# Reading a minibinder's interface with a UPF0102 protein

The target is NITHO_2740004, a UPF0102 protein from the Terrabacteria group, though the sequence here may cover only one domain. Its binding site combines an arginine-rich helix, neighboring strands and a short loop.

Target sequence: MTERRKLGNAGERYAERLLTRDGWRILDRQWRGSKGEIDLVALDGEILVLVEVKTRRGARMGTAEDAVTPAKAARLIALGDEYVATHPTYADHYWRIDLVAITLDSAGAVERVTHIQNAFTTG

The 83-residue starting minibinder: PPKEYRSAEEVLRDGRRVLEELREALEASGGDEELEEAIVELYFAIRVFELDLSEGAEDTEPARRNLAEAVSDARQLLERLAR

Computed backbone of the complex, before any changes:
């Protein structure tokens, strides 16, 4: 098991627990589509939410929003379309893509969690 | 191999102690990528288990086991770096 995969999984497990505490239902973890992987898939009430989880060290003025690029947004949107196309239960659900950004301090502890709803949209 | 713990309190106390040892080692080294990664992994393992306990999760064993593994991995790293 590689250290890089363990670190990414750790942040995703933490985000999952925070969302569960907030009443969300987790449907899938690390769901693989044809163009990549969705970190978490969940229900916020009746809304299907795809969650991208980012863990960053030494956060400065560069925020989680600065990591949202058109190419990444297009990829995640395509994955969302693919998810609903392959899961008939959710075919008629409204859905969105959120970003959960976990910012660590210099001691490696969580300094801040920023949850940006609808962080990846078409223009 | 992970240590066998008798209680949630024991694994959490051990985790917090080893986390401090990792932080001390990181400061002494002036920066080490392996130590930084181990700190983050162990920190998250502690927080996830704490959340499971505080929220009354039906099955806390996966988080407990993951924490025990993170402690074991961190100890092995500390032993290797001390040589």

The binder's second helix lies across the site, with its first and third helices contributing at the edges. Each trial makes one or more substitutions in the template, meaning the best binder so far, and is compared with it. All structures and binding effects here are computed, and none has been checked by experiment.

## The middle of the second helix

Q: Binder Glu41 only grazes target Lys6 and Ala10. Does changing glutamate 41 to leucine give better affinity than the starting design has?

A: Yes, predicted affinity is far better, and this becomes the template. Leu41 rests against target Lys6, while binder Val40 gains contact with target Gly108 and binder Glu37 comes up against the similarly charged target Glu3. Leucine probably suits the hydrocarbon stem of the lysine, and it is easier to shield from water than a charged glutamate.

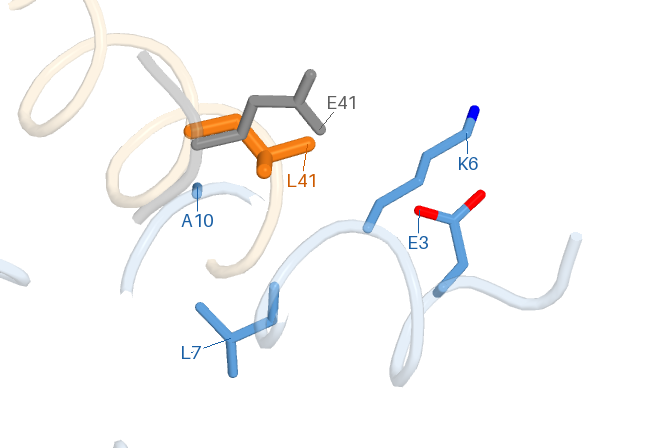
Glutamate 41 to leucine, with the old side chain gray, the new one orange, and target Glu3, Lys6, Leu7 and Ala10 blue. These views use one predicted model apiece and draw its polar contacts as dashes; the text goes by what most predictions agree on, which may be fewer bonds.

Q: Binder Phe44 nestles among target Ala10, Gly11, Tyr14, Thr55, Ile102 and Val110. Does phenylalanine 44 to glutamine help or harm binding?

A: It harms predicted binding badly, so Phe44 stays. The variant cannot be placed reliably on the target. A smaller, polar side chain likely cannot replace an aromatic ring in this largely nonpolar pocket.

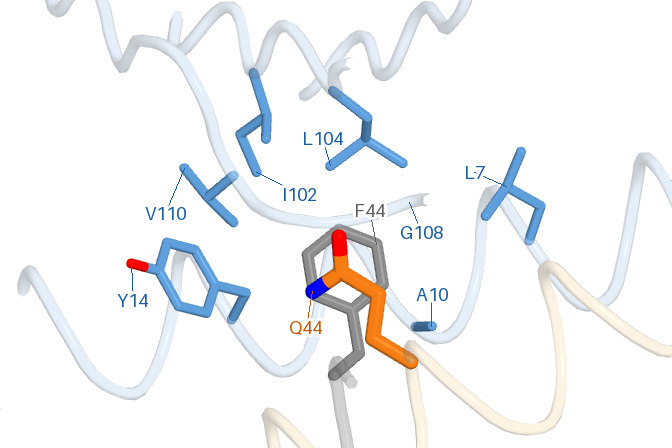
Phenylalanine 44 to glutamine, shown with target residues including Ala10, Tyr14, Ile102 and Val110.

Q: Binder Val48 sits against target Arg13, Tyr14 and Arg17. Should valine 48 to leucine be a priority when choosing binders to make?

A: No, predicted binding falls sharply, and the template keeps valine. No dependable bound arrangement emerges. Both residues are hydrophobic, so shape is the likely problem: leucine reaches farther and may crowd the target helix.

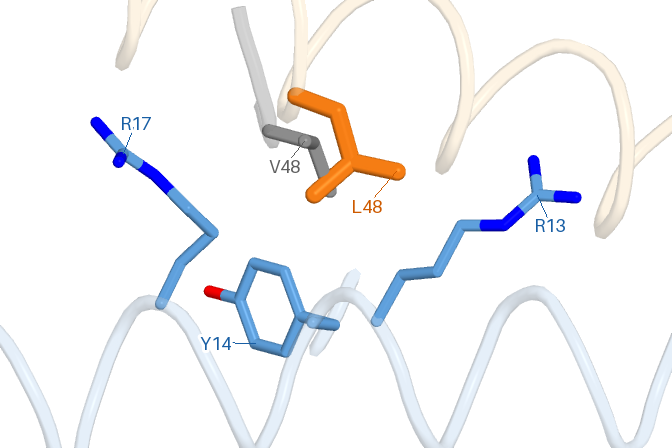
Valine 48 to leucine, with target Arg13, Tyr14 and Arg17.

Q: One turn along, binder Leu51 touches target Tyr14 and Arg17. Does leucine 51 to isoleucine make the binder bind better?

A: Yes, modeled binding goes up, and Ile51 joins the template. It touches the same target residues, so the contacts do not explain the gain. Branching closer to the backbone may give a snugger fit.

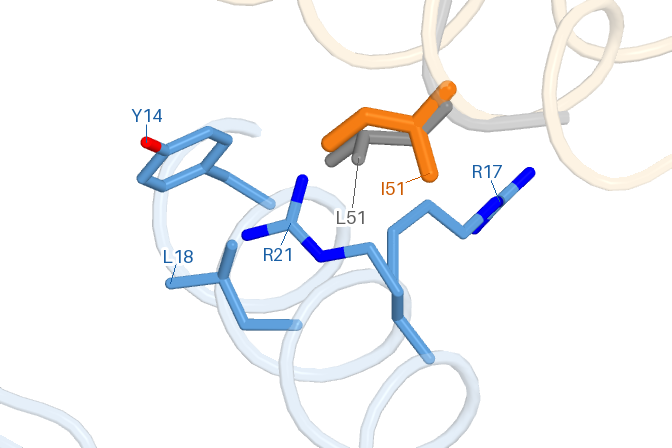
Leucine 51 to isoleucine, with target Tyr14, Arg17, Leu18 and Arg21.

## The arginines around the site

Q: Early in the second helix, binder Glu36 forms a salt bridge with target Arg57. Does glutamate 36 to glutamine make the association less stable?

A: No, predicted stability is about the same, and the template is unchanged. Gln36 only brushes that arginine, and binder Leu41 loses a contact with target Leu7. The bridge seems to add little, perhaps because water competes for both charges.

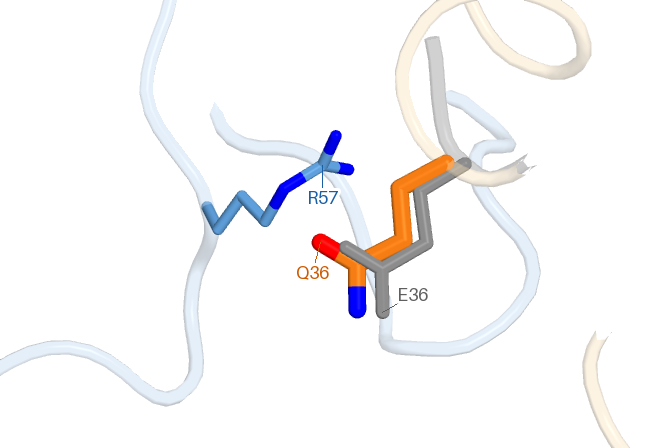
Glutamate 36 to glutamine, with target Arg57.

Q: On the third helix, binder Asn66 just reaches target Arg13. Is asparagine 66 to aspartate positive, negative or null for affinity?

A: Positive, by the prediction, and Asp66 is carried forward. It forms a salt bridge with target Arg13, although binder Phe44 loses contact with target Val110. Aspartate is nearly the same size as asparagine, so the added negative charge is the likely benefit.

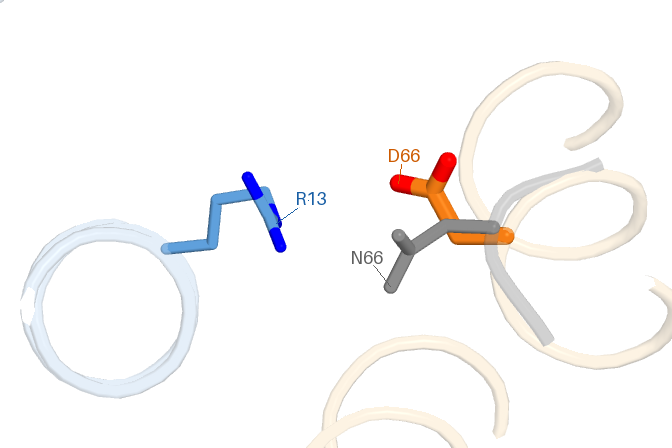
Asparagine 66 to aspartate, with target Arg13.

Q: At the far end of the second helix, binder Glu55 lies against target Arg21. Does glutamate 55 to aspartate give better affinity than the template has?

A: No, computed affinity is about equal, so the template stands. Asp55 adds a salt bridge to that arginine, binder Ile51 now reaches it too, and binder Phe44 regains target Val110. Binder Ile39, however, loses target Gly108. Extra contacts need not add up to a predicted gain.

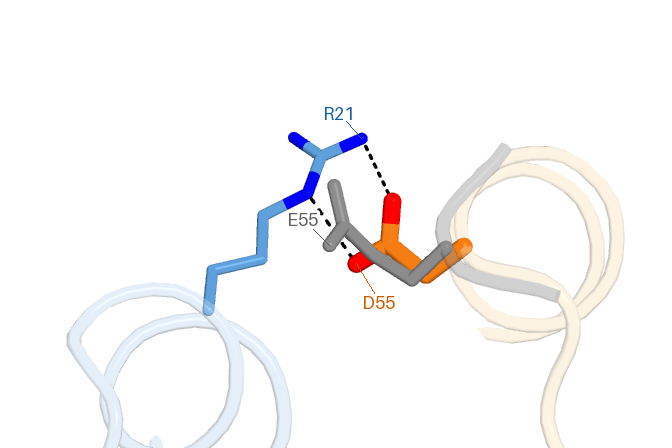
Glutamate 55 to aspartate, with target Arg21.

## Around target Glu3 and Leu7

Q: Binder Val40, on the second helix, leans on target Leu7 and Leu104. Does valine 40 to threonine help or harm binding?

A: Neither, really, in the prediction, and valine stays. The similarly shaped Thr40 keeps those contacts and hydrogen bonds to the backbone of target Gly108. Binder Phe44 picks up target Leu7, but binder Tyr43 loses its hydrogen bond to the backbone of target Val110. These changes may cancel out.

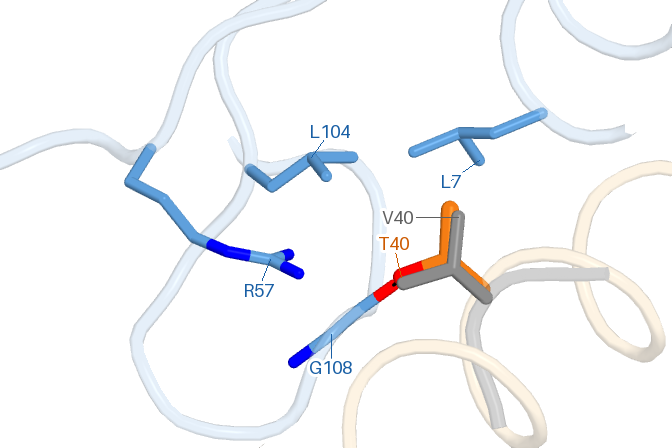
Valine 40 to threonine, with target Leu7, Arg57, Leu104 and Gly108.

Q: A turn earlier, binder Glu37 touches target Glu3, putting negative charges close together. Does glutamate 37 to lysine deserve priority?

A: Not particularly, since predicted binding is essentially unchanged, and lysine is not adopted. Lys37 still touches target Glu3 and removes the like-charge pairing, but forms no salt bridge. That repulsion probably costs little.

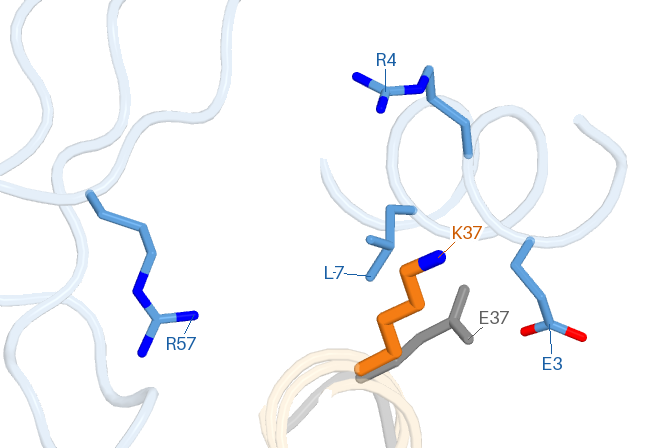
Glutamate 37 to lysine, with target Glu3, Arg4, Leu7 and Arg57.

Q: Binder Glu37 sits beside target Glu3, and binder Glu55 beside target Arg21. Do glutamate 37 to asparagine and glutamate 55 to aspartate together improve binding?

A: Yes, predicted binding rises, and both enter the template. Asn37 contacts target Leu7 instead of Glu3. Asp55 makes its salt bridge with target Arg21, which binder Ile51 also touches, while binder Ile39 loses target Gly108. Because Asp55 alone makes little difference, the gain seems to need Asn37, either by itself or through the pairing. A short, neutral side chain may settle beside target Leu7 more easily than glutamate or lysine.

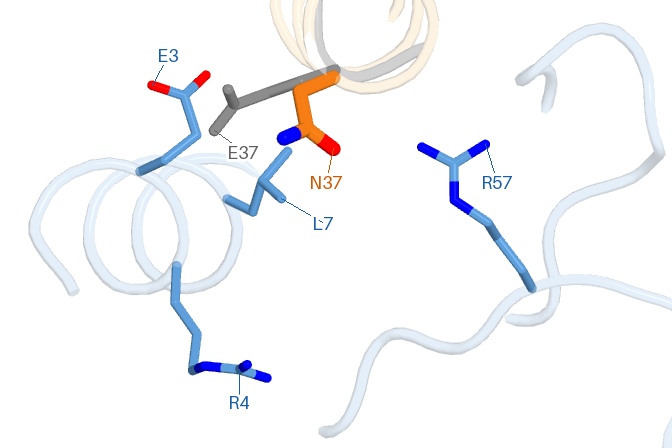
Glutamate 37 to asparagine, with target Glu3, Arg4, Leu7 and Arg57.

## The target's loop and helix face

Q: On the second helix, binder Tyr43 touches target Ala109 and Val110 and hydrogen bonds to the latter's backbone, while binder Asp52 forms a salt bridge with target Arg17. Do tyrosine 43 to phenylalanine and aspartate 52 to histidine make the association less stable?

A: Yes, it is predicted to be far less stable, and neither is kept. The modeled placement is too uncertain to reveal new contacts. Losing the tyrosine hydroxyl or the aspartate charge could each matter, and this trial cannot separate them.

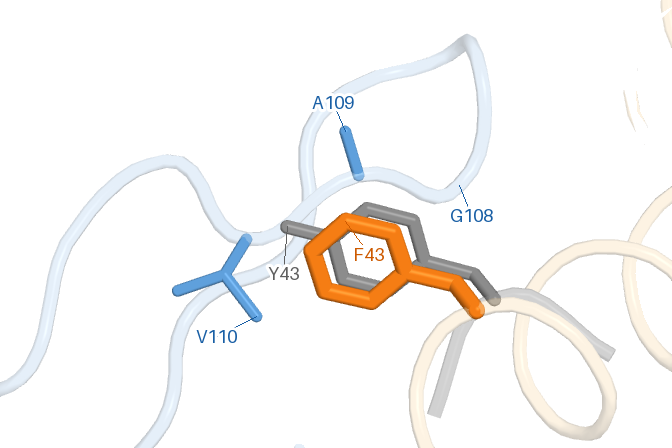
Tyrosine 43 to phenylalanine, with target Gly108, Ala109 and Val110.

Q: Midway along the second helix, binder Arg47 rests on target Tyr14, near the like charge of target Arg21. Is arginine 47 to glutamate positive, negative or null for affinity?

A: Most likely null, as computed, so Arg47 remains. Glu47 keeps the tyrosine contact and removes the like-charge pairing without making a salt bridge. The position seems fairly indifferent to the sign of its charge.

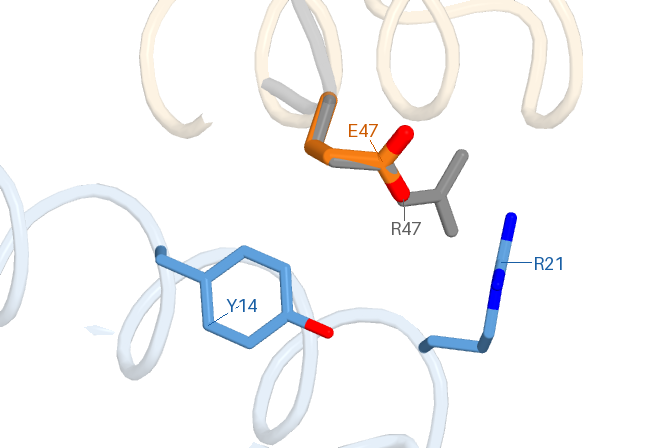
Arginine 47 to glutamate, with target Tyr14 and Arg21.

Q: From the first helix, binder Arg23 hydrogen bonds to the backbone of target Ala107. Does arginine 23 to isoleucine give better affinity than the template has?

A: No, predicted affinity is far poorer, and arginine stays. Ile23 makes only glancing contact with that alanine. Its shorter side chain cannot donate a hydrogen bond, which likely costs the binder an anchor on the target's loop.

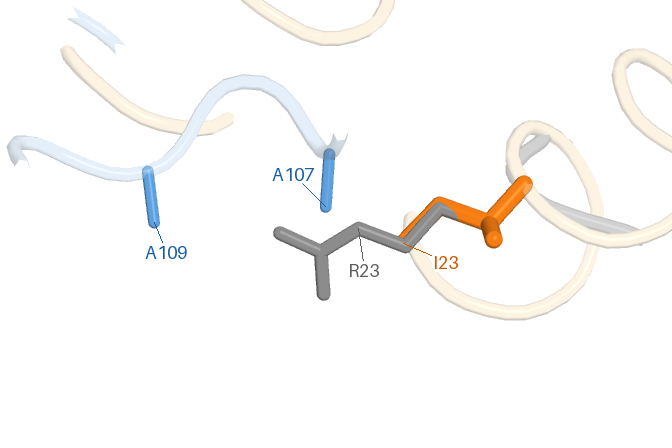
Arginine 23 to isoleucine, with target Ala107 and Ala109.

Q: Binder Leu41 lies against target Lys6 and Leu7, while binder Ala63, on the third helix, scarcely reaches target Arg17. Do leucine 41 to lysine and alanine 63 to glutamate help or harm binding?

A: Together they greatly harm predicted binding, and both are dropped. Glu63 forms salt bridges with target Arg13 and Arg17, and binder Phe44 regains target Val110, but Lys41 loses target Leu7 and only skims Lys6. Trading hydrophobic contact for a positive charge beside a lysine may outweigh the bridges, though neither substitution is tested alone.

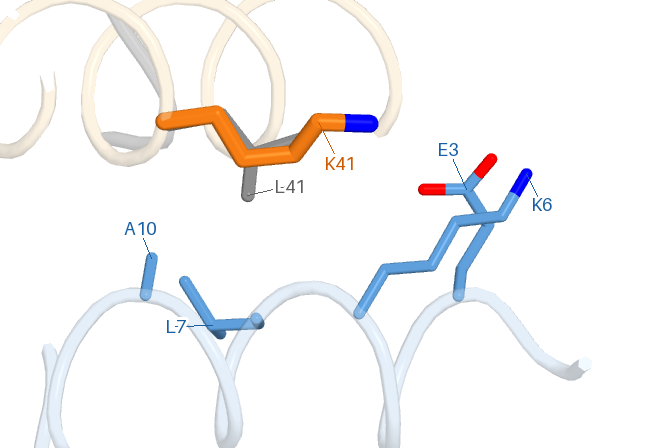
Leucine 41 to lysine, with target Glu3, Lys6, Leu7 and Ala10.

Q: Binder Leu41 contacts target Lys6 and Leu7, and binder Val48 contacts target Arg13, Tyr14 and Arg17. Should leucine 41 to glutamate plus valine 48 to tryptophan be prioritized?

A: No, computed binding falls steeply, and the template stands. The prediction offers no trustworthy complex. Both substitutions are suspects: one undoes an earlier large gain, and the other puts a bulky ring where even leucine fares badly.

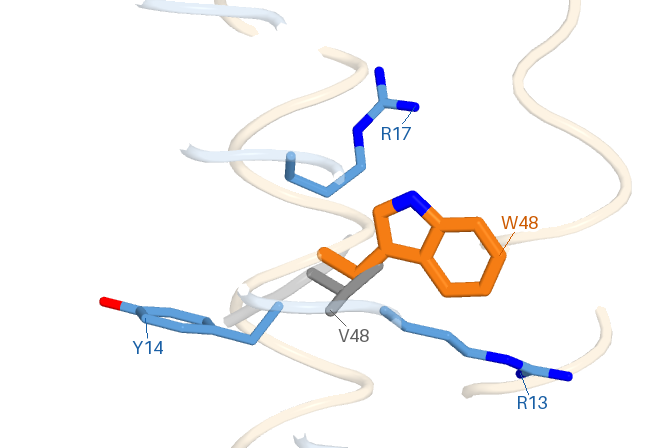
Valine 48 to tryptophan, with target Arg13, Tyr14 and Arg17.

Q: Binder Asp52 pairs its charge with target Arg17. Does aspartate 52 to glutamine make the binder bind better?

A: No, it is predicted to bind far worse, so aspartate stays. Gln52 still touches the arginine, but the salt bridge is gone, and binder Asp55 loses its packing against target Arg21. Binder Glu36 gains a bridge to target Arg57 and binder Ile39 meets target Gly108, yet these do not compensate. The charge at binder position 52 is probably important.

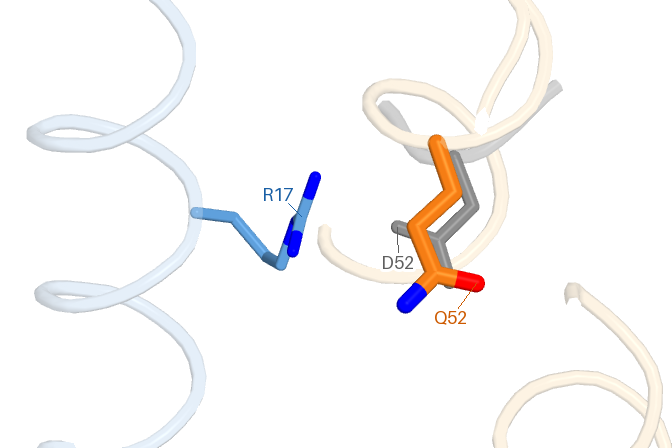
Aspartate 52 to glutamine, with target Arg17.

Q: Binder Glu36 makes a backbone hydrogen bond to target Arg57, while binder Tyr43 lies against target Ala109 and Val110, hydrogen bonding to the latter's backbone. Do glutamate 36 to lysine and tyrosine 43 to aspartate make the association less stable?

A: Yes, modeled stability drops, and neither is adopted. The binder shifts, with Lys36 hardly reaching target Arg57 and Asp43 meeting target Ala107 and Gly108. Binder Glu33 now bridges to target Arg57, and binder Val40 touches target Arg57 and Ser106. Binder Arg23 loses its hydrogen bond, and binder Asn37 and Val40 leave target Leu7. The missing ring, the positive charge near an arginine, or both may be responsible.

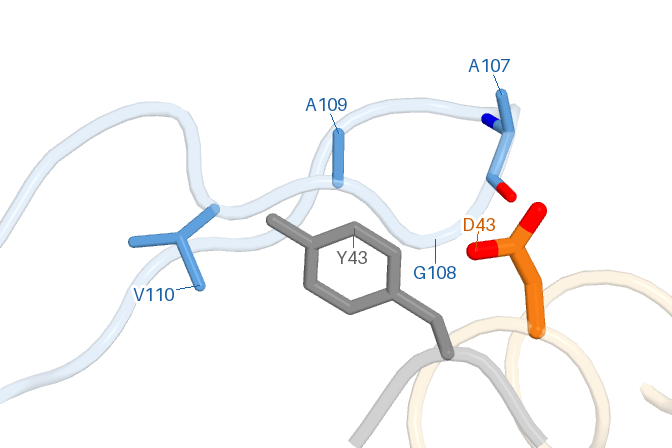
Tyrosine 43 to aspartate, with target Ala107, Gly108, Ala109 and Val110.

## The whole interface

The best design carries glutamate 37 to asparagine, glutamate 41 to leucine, leucine 51 to isoleucine, glutamate 55 to aspartate and asparagine 66 to aspartate. It is predicted to bind far better than the starting design, and its interface is modeled with confidence.

Final sequence: PPKEYRSAEEVLRDGRRVLEELREALEASGGDEELENAIVLLYFAIRVFEIDLSDGAEDTEPARRDLAEAVSDARQLLERLAR

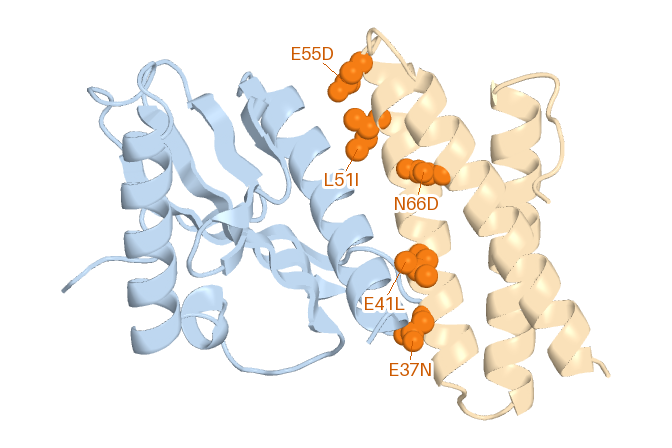
The final complex, with the target pale blue, the binder pale orange and side chains that differ from the start as orange spheres.

The predictions favor a closely fitted hydrophobic stripe on the binder's second helix: aromatic Phe44 in the pocket between the target's helix and strands, Leu41 against target Lys6 and Leu7, and compact Val48 and branched Ile51 beside target Tyr14 and Arg17.

Around that stripe, they favor acidic binder residues at 52 and 66, facing target Arg17 and Arg13 respectively, and a long hydrogen bond donor at 23 to reach the target's loop. Binder Tyr43 appears worth keeping, though it is never changed alone, and neutral Asn37 is favored alongside Asp55. Binder positions 36, 40 and 47 tolerate the single substitutions tried.

In the binder, the predictions argue against a polar residue at 44, a charge at 41, extra bulk at 48, a neutral residue at 52 and a short hydrophobic one at 23. They also favor protecting the stripe over adding salt bridges, whose predicted value depends strongly on where they sit.